The target is a YdhG-like domain-containing protein.

Target sequence: MADSRTNAENTAATDAEAQTFTEEERAAMRERAKEQRRSRRASKADGERDVLEKIAEMDEPDRSMAERIHAIIKESAPDLTPRTWYGMPAYAKNGSVVCFFQSAGKFKTRYATLGFNDSANLDDGTMWPTAYALKELTPADEERIRELVKKAVS

Starting minibinder: GLEEAIKFMTWFIRHNYPSEVAHVSDEELYRVVKEALEIILEVTDDLEPDAAELARAIVKKLQ

Co-folded model of the target and the binder:
């Protein structure tokens, strides 16, 4: 049975390699991981529902942008399968995430991001962008995204 | 796998919290990220934790 001296020794005599997190922090991380696994298993049959739940949790303007991007992707690249990926809306083909939406509010960044992974067919010469900063979506922005998504899955 | 998750979380932390971890070496960041992911592996083999939650926990320990 661990006692307070044992916990204090682990905290105070930490080998830098082995003891970054206290046992209390480790236990909390394990519990959170179990919770996330249970949630993913309960929802594995419907990746779109999982994505929509993540979108619904977002604050504005992130939520409205994510909703529009979700709709654009469904229309423009219907073969992409929505799924959550590291807690983000993501869109996969053949098991590989092609693109994802990172909200500004949840991640505490200046802007949201529409990102494209290696499986996105965006090659254009020797240099091309793979991530886009989003503060709002104008109709022109939506058309650009539609074109990007169609190209990414071509 | 574990190495892919380490690469993603390391990139994620550097990209999203650069000033908070500017003082942290690549070796130390790798070690702490790996330790966190290994804790998760104790109870699941599904290494796609919520990136915002995990990153905040890691960044807090590195400050």
């Amino acid at each position: 049975m661990a006692d307070s001296r044992t916990n204090a020794e682990n905290t105070a005599a930490t080998d830098a390699e082995a003891q970054t997190f206290t046992e209390e922090e480790r236990a909390a991380m394990r519990e959170r991981a179990k919770e996330q696994r249970r949630s993913r298993r309960a929802s594995k049959a419907d990746g779109e529902r999982d994505v929509l739940e993540k979108i619904a949790e977002m604050d504005e303007p992130d939520r409205s942008m994510a909703e529009r991007i979700h709709a654009i992707i469904k229309e423009s690249a219907p073969d992409l399968t929505p799924r959550t990926w590291y807690g983000m809306p993501a869109y996969a083909k053949n098991g590989s995430v092609v693109c994802f939406f990172q909200s500004a509010g949840k991640f505490k960044t200046r802007y949201a991001t529409l990102g494209f992974n290696d499986s996105a067919n965006l090659d254009d010469g020797t240099m091309w962008p793979t991530a886009y900063a989003l503060k709002e979506l104008t109709p022109a922005d939506e058309e650009r995204i539609r074109e990007l998504v169609k190209k990414a899955v071509s | 796998g574990l190495e892919e998750a380490i690469k993603f979380m390391t990139w994620f932390i550097r990209h999203n919290y650069p000033s908070e971890v500017a003082h942290v070496s690549d070796e130390e960041l790798y070690r702490v990220v790996k330790e966190a992911l290994e804790i998760i592996l104790e109870v699941t083999d599904d290494l796609e934790p919520d990136a915002a939650e995990l990153a905040r926990a890691i960044v807090k320990k590195l400050q």

Nothing here has been measured: every structure and every effect on binding is a computed prediction.

## Variant 1: E27D and E48F

Q: How do E27D and E48F together change binding?

A: They are predicted to erode it severely. The binder's Glu27, in helix 2, has no steady target contact, but its loop residue Glu48 forms a salt bridge with the target's Arg83 and rests against Tyr86. Phenylalanine cannot supply that charge, making it the likelier culprit, though the variant has no reliable pose to confirm this. The starting design remains the parent sequence.

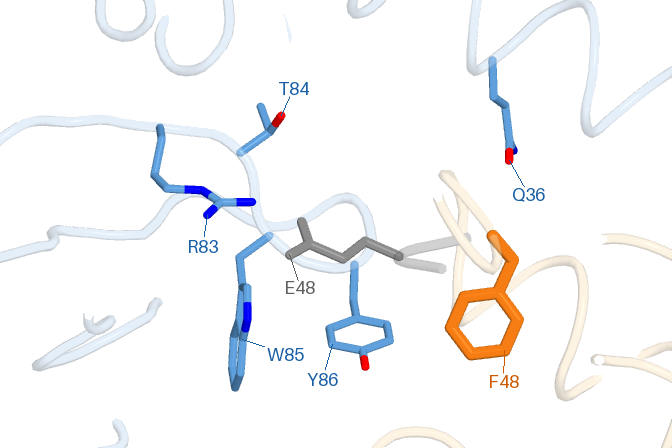
E48F laid onto the earlier design's pose near Arg83, Trp85 and Tyr86, with the old side chain gray, the new one orange and target residues blue. The close-ups each come from a single predicted structure, whose polar contacts are dashed; a bond that most other predictions lack is treated as absent in the text.

## Variant 2: E42N

Q: Would E42N be worth keeping for binding purposes?

A: Not especially; predicted binding barely changes. In helix 2, the binder's Glu42 pairs with the target's Arg26 and Arg30, while neutral Asn42 makes no lasting contact. These salt bridges apparently add little, and the swap is left behind.

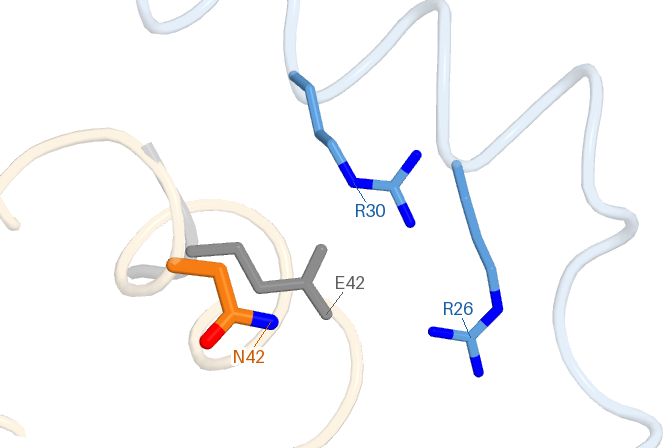
E42N beside the target's Arg26 and Arg30.

## Variant 3: A36P

Q: Is the effect of A36P on affinity positive, negative, or null?

A: Essentially null, by prediction. The binder's Ala36, in helix 2, lies against the target's Phe21, and proline reaches Met29 as well. Meanwhile, the binder's Ile39 loses touch with Phe21, and its Glu53 loses a hydrogen bond to the target's Gln36. Gains and losses may cancel, and the parent sequence stands.

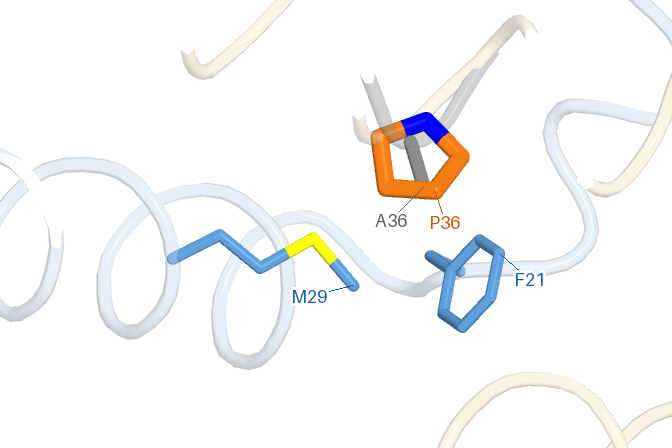
A36P with the target's Phe21 and Met29.

## Variant 4: E53Y

Q: How would you describe the impact of E53Y on binding?

A: Positive, the prediction says. In helix 3, the binder's Glu53 forms a salt bridge with the target's Arg32 and a hydrogen bond with Gln36. Tyr53 instead packs against Met29 and Arg32, and the binder's Ala36 also gains contact with Met29. Covering this greasy methionine with a ring seems worth more than the polar contacts it replaces. This variant becomes the parent sequence.

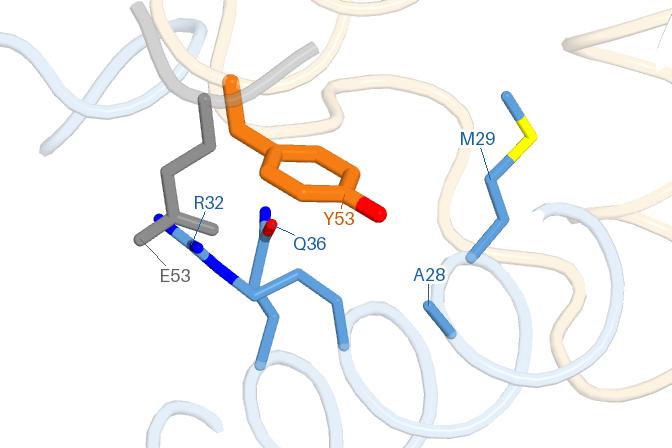
E53Y among the target's Ala28, Met29, Arg32 and Gln36.

## Variant 5: E48M and A51V

Q: What do E48M and A51V do to binding?

A: They sharply weaken predicted binding. The binder's Glu48 now pairs with the target's Arg40 and Arg83, and its Ala51, in helix 3, shares a backbone hydrogen bond with the target's Tyr86. Methionine removes the charge, and branched valine may crowd that close approach. No dependable pose emerges to separate these explanations, and both swaps are dropped.

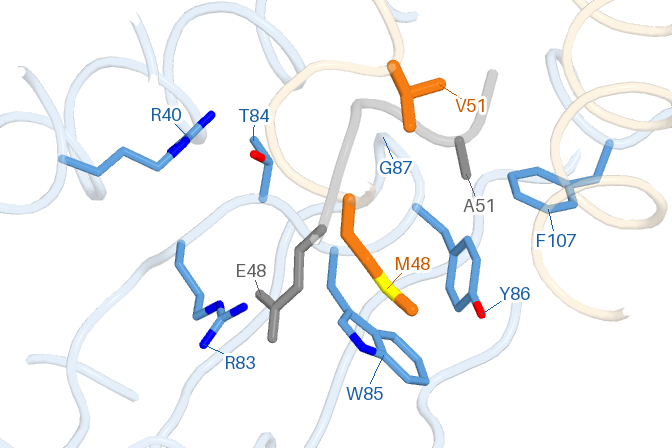
E48M and A51V near the target's Arg40, Arg83, Tyr86 and Phe107.

## Variant 6: T44Q and D46H

Q: Are T44Q and D46H worth adopting together?

A: No, predicted binding declines. Both sit in the binder's loop after helix 2. Thr44 only grazes the target, whereas Gln44 hydrogen-bonds to the target's Gln36 and Ala33 backbone. However, His46 gives up the salt bridge that Asp46 makes with the target's Arg40. Losing an acid beside this basic patch may outweigh the new bonds, and neither swap is kept.

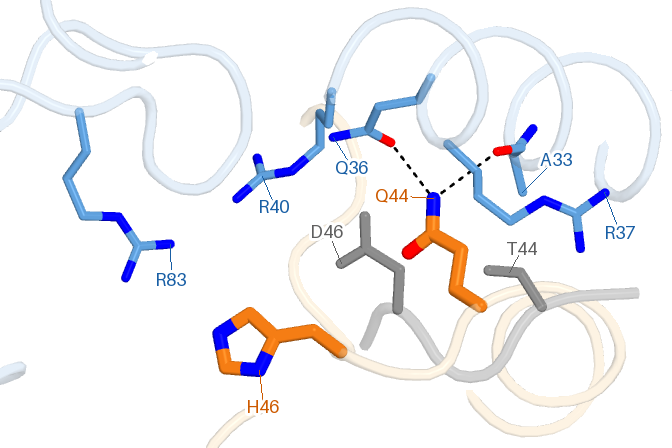
T44Q and D46H with the target's Ala33, Gln36, Arg37, Arg40 and Arg83.

## Variant 7: E48K and D50E

Q: Do E48K and D50E have a positive, negative, or null effect on affinity?

A: Strongly negative, as modelled. Lys48 puts a positive charge where the binder's Glu48 meets the target's Arg40 and Arg83. Glu50 keeps the charge of the binder's Asp50 but lengthens a loop side chain already paired with the target's Arg32 and Lys106. Repulsion at position 48 is plausible, though the pose is too uncertain to show it. The parent sequence is unchanged.

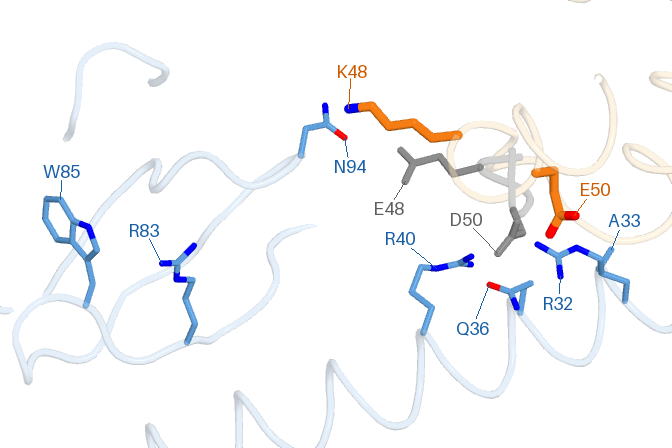
D50E and E48K near the target's Arg32, Gln36, Arg40 and Arg83.

## Variant 8: T44V and E48V

Q: What impact do T44V and E48V have on binding?

A: A large negative one is predicted. The binder's Val44 sits more snugly than threonine against the target's Ala33 and Arg37. Its Val48 still touches the target's Tyr86 but loses glutamate's links to Gln36, Arg40, Arg83 and Trp85. Hydrophobic contact seems a poor substitute for that network, and the pair is discarded.

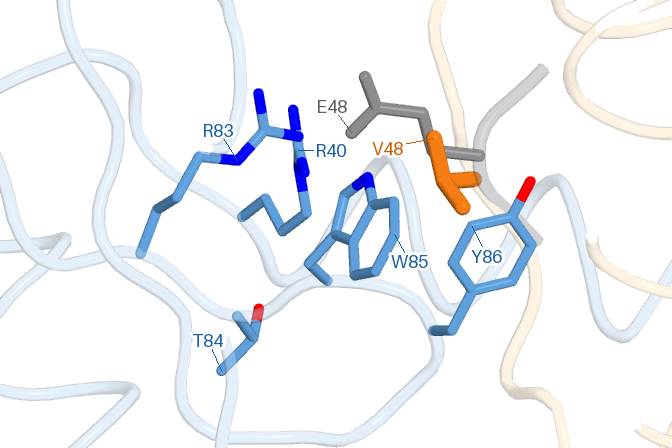
E48V beside the target's Arg40, Arg83, Trp85 and Tyr86.

## Variant 9: M9I and F12S

Q: How does binding respond to M9I and F12S?

A: It gets a large predicted boost. In the binder's helix 1, Ile9 preserves methionine's contact with the target's Tyr86. Ser12 replaces phenylalanine's packing against the target's Gln102 and Phe107 with a hydrogen bond to Gln102. Along the helix, the binder's Ala5, Phe8 and His15 gain contacts with the target's Tyr86, Phe100 and Thr113, respectively. Less bulk may let the helix settle closer, though the credit belongs to the pair. Both swaps enter the parent sequence.

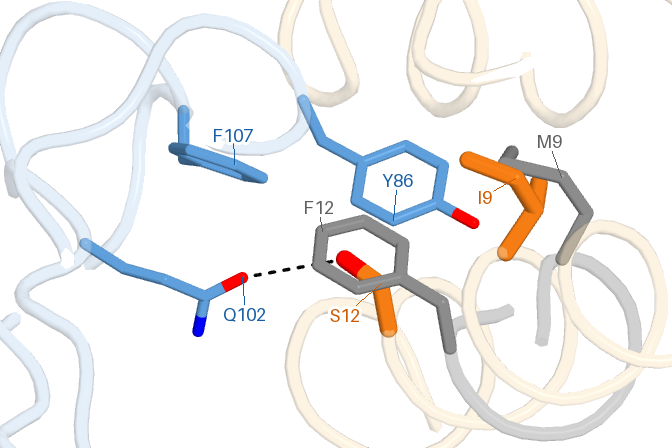
F12S and M9I with the target's Tyr86, Gln102 and Phe107.

## Variant 10: Y17H

Q: If Y17H were adopted, would binding benefit?

A: No, computed binding falls steeply. The binder's Tyr17, in the loop after helix 1, hydrogen-bonds to the backbone of the target's Phe107 and leans on Thr109. Histidine only brushes Phe107, probably because it is too short to put a donor where tyrosine's hydroxyl sits. Tyrosine stays.

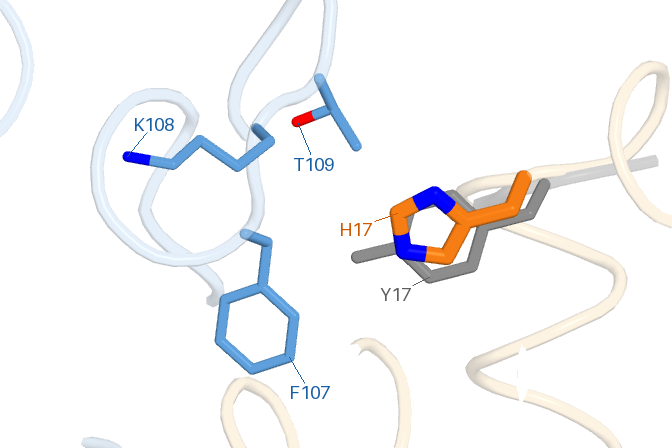
Y17H near the target's Phe107, Lys108 and Thr109.

## Variant 11: Y17M

Q: Is Y17M positive, negative, or null for affinity?

A: Negative, according to the prediction. The binder's Met17 is long and flexible but has no hydroxyl to bond with the target's Phe107 backbone, and it loses the Thr109 contact too. The contacts do not make clear why it costs less than histidine. The swap is set aside.

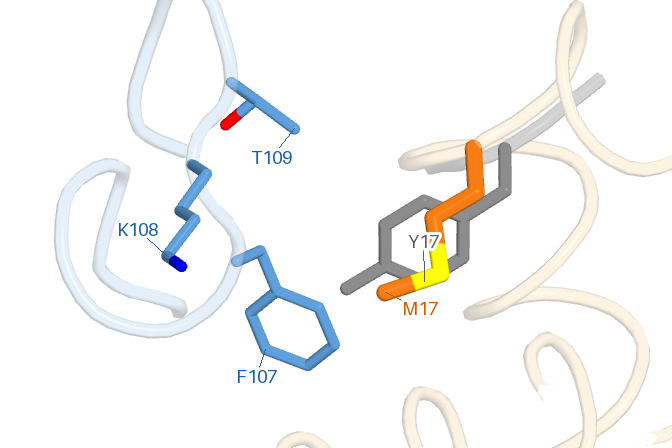
Y17M beside the target's Phe107, Lys108 and Thr109.

## Variant 12: S12V

Q: How would you describe the effect of S12V on binding?

A: Positive, as computed. The binder's Val12 surrenders serine's hydrogen bond to the target's Gln102 and packs against Phe107. Elsewhere, the binder's Leu54 reaches the target's Met29, while its Ala5 slips off Tyr86. Valine may offer a useful compromise, restoring hydrophobic contact without the original phenylalanine's bulk. It joins the parent sequence.

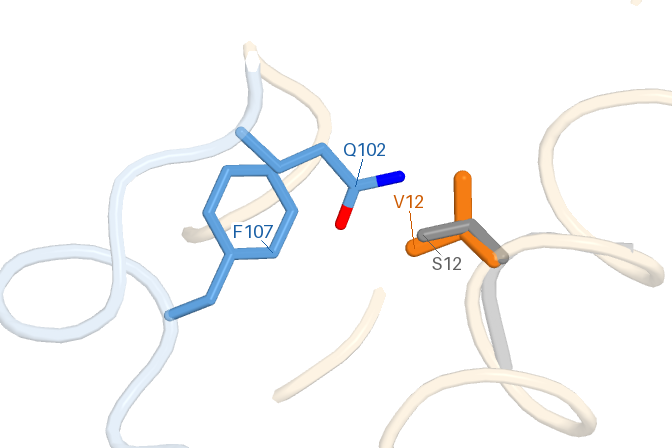
S12V with the target's Gln102 and Phe107.

## Variant 13: Y17F and E35R

Q: How do Y17F and E35R alter binding?

A: They erode it, by prediction. The binder's Phe17 keeps the ring but cannot hydrogen-bond to the target's Phe107 backbone. In helix 2, Arg35 lies against the target's Thr20 and Phe21 but forfeits Glu35's hydrogen bond to Thr20 and salt bridge to Arg26. Either swap could be responsible, and neither carries forward.

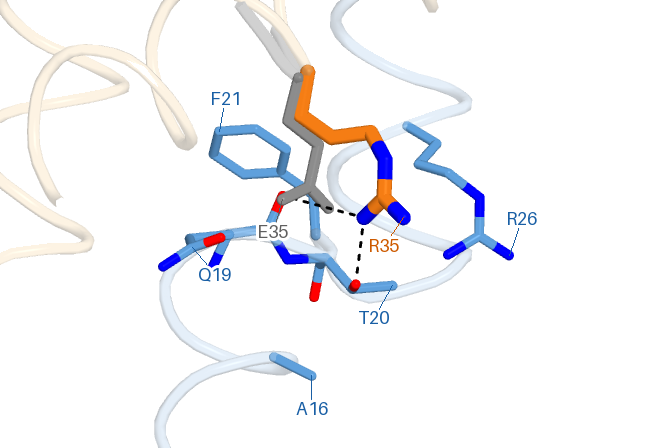
E35R near the target's Gln19, Thr20, Phe21 and Arg26.

## Variant 14: D50A

Q: Would D50A be worth keeping?

A: No, modelled binding declines. The binder's Ala50 retains the backbone hydrogen bond to the target's Gln36 but loses aspartate's salt bridges with Arg32 and Lys106. As a lone swap, it suggests that this loop's charge pairing matters. Asp50 remains.

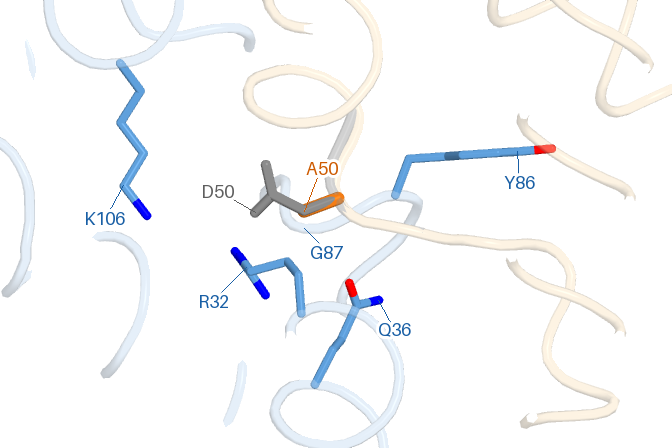
D50A among the target's Arg32, Gln36, Tyr86 and Lys106.

## Variant 15: V43E

Q: Does V43E have a positive, negative, or null effect on affinity?

A: About null, the model predicts. Late in helix 2, the binder's Val43 rests against the target's Arg30 and Lys34. Glu43 keeps only the Arg30 contact and forms no salt bridge, so simply placing an acid near basic residues appears insufficient. The parent sequence keeps valine.

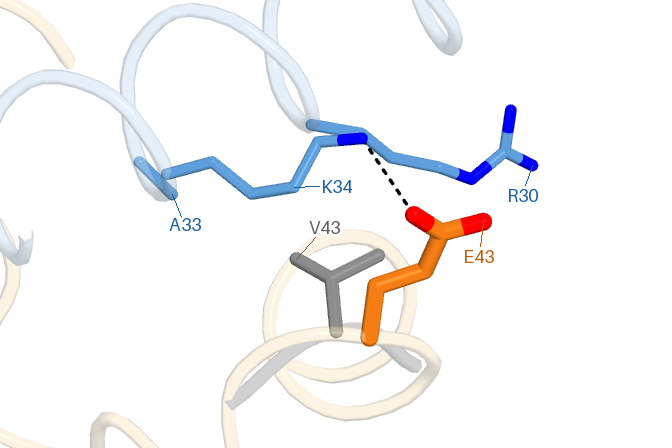
V43E with the target's Arg30, Ala33 and Lys34.

## Variant 16: E42M

Q: What is the impact of E42M on binding?

A: Negligible, as predicted. The binder's Met42 abandons glutamate's salt bridge with the target's Arg30 and merely skims Arg26. As with asparagine, losing the charge costs little, perhaps because water competes for this pairing. The swap is not adopted.

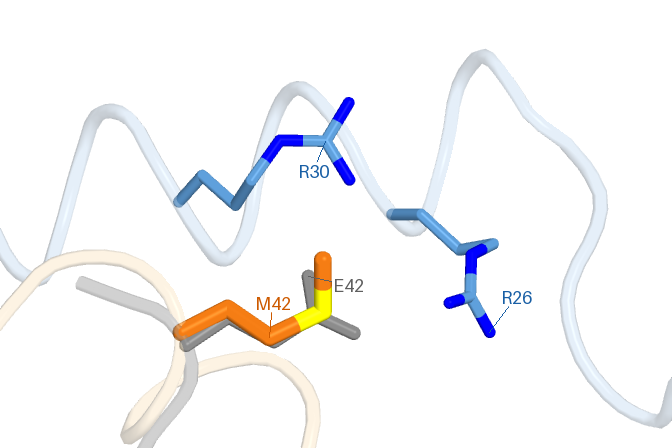
E42M near the target's Arg26 and Arg30.

## Variant 17: Y17A and E48D

Q: How do Y17A and E48D change binding?

A: They are expected to weaken it greatly. The binder's Ala17 loses tyrosine's hold on the target's Phe107. Its Asp48 still pairs with the target's Arg83, but the shorter acid loses the salt bridge to Arg40. The binder's His15 also leaves the target's Thr113. Since other position 17 swaps hurt on their own, aspartate's share is unclear. Both are dropped.

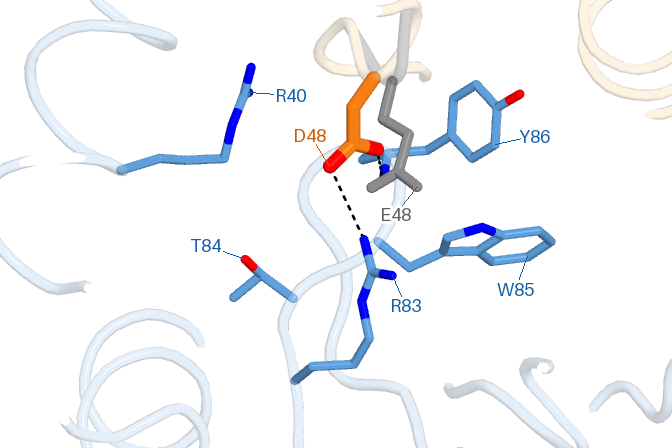
E48D beside the target's Arg40, Arg83, Trp85 and Tyr86.

## Variant 18: I39E and Y53W

Q: Would I39E and Y53W be worth keeping together?

A: Not especially; computed binding hardly moves. In helix 2, Glu39 trades isoleucine's contact with the target's Met29 for salt bridges to Arg26 and Arg30. The binder's Glu35 and Glu42 lose those same partners, so the pairing is mostly reassigned. Trp53 preserves tyrosine's packing on the target's Met29 and Arg32 and adds Ala28. The swaps could offset each other, and the parent sequence stands.

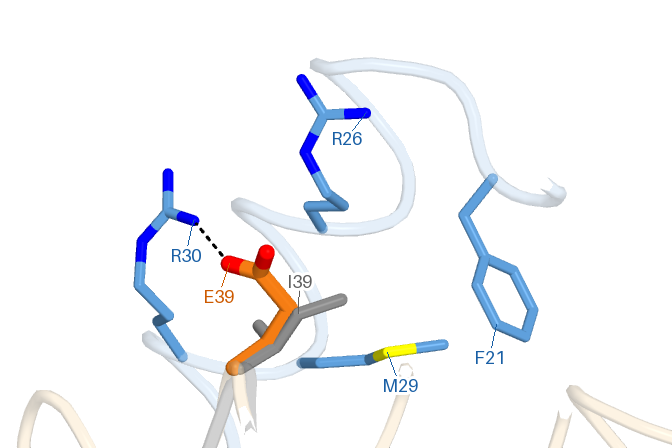
I39E with the target's Phe21, Arg26, Met29 and Arg30.

## What the target wants

The best design is variant 12, which carries M9I, F12V and E53Y. It is predicted to bind far better than the start, with a confidently modelled interface.

Final sequence: GLEEAIKFITWVIRHNYPSEVAHVSDEELYRVVKEALEIILEVTDDLEPDAAYLARAIVKKLQ

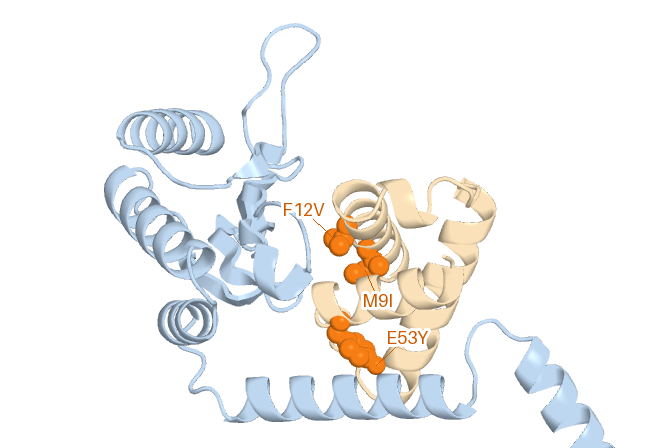
The whole final complex, with the target pale blue, the binder pale orange and side chains that differ from the start as orange spheres.

In the binder's helix 1, the predictions favor Phe8 and Ile9 against the target's aromatic patch around Tyr86, and a compact hydrophobic residue at position 12 against Phe107. Just beyond, they favor tyrosine at position 17, whose hydroxyl reaches the Phe107 backbone. At position 53, they favor an aromatic ring over the target's Met29 and Arg32.

The binder's loop after helix 2 does best in these predictions when acidic, with Asp46 and Glu48 facing the target's Arg40 and Arg83, and Asp50 facing Arg32 and Lys106. Every variant that replaces Glu48 fares far worse, although each carries a second swap.

Binder positions 36, 42 and 43 tolerate the swaps tried, with no predicted gain. The changes to avoid are removing the loop's negative charges, replacing Tyr17 and, more tentatively, returning a bulky ring to position 12.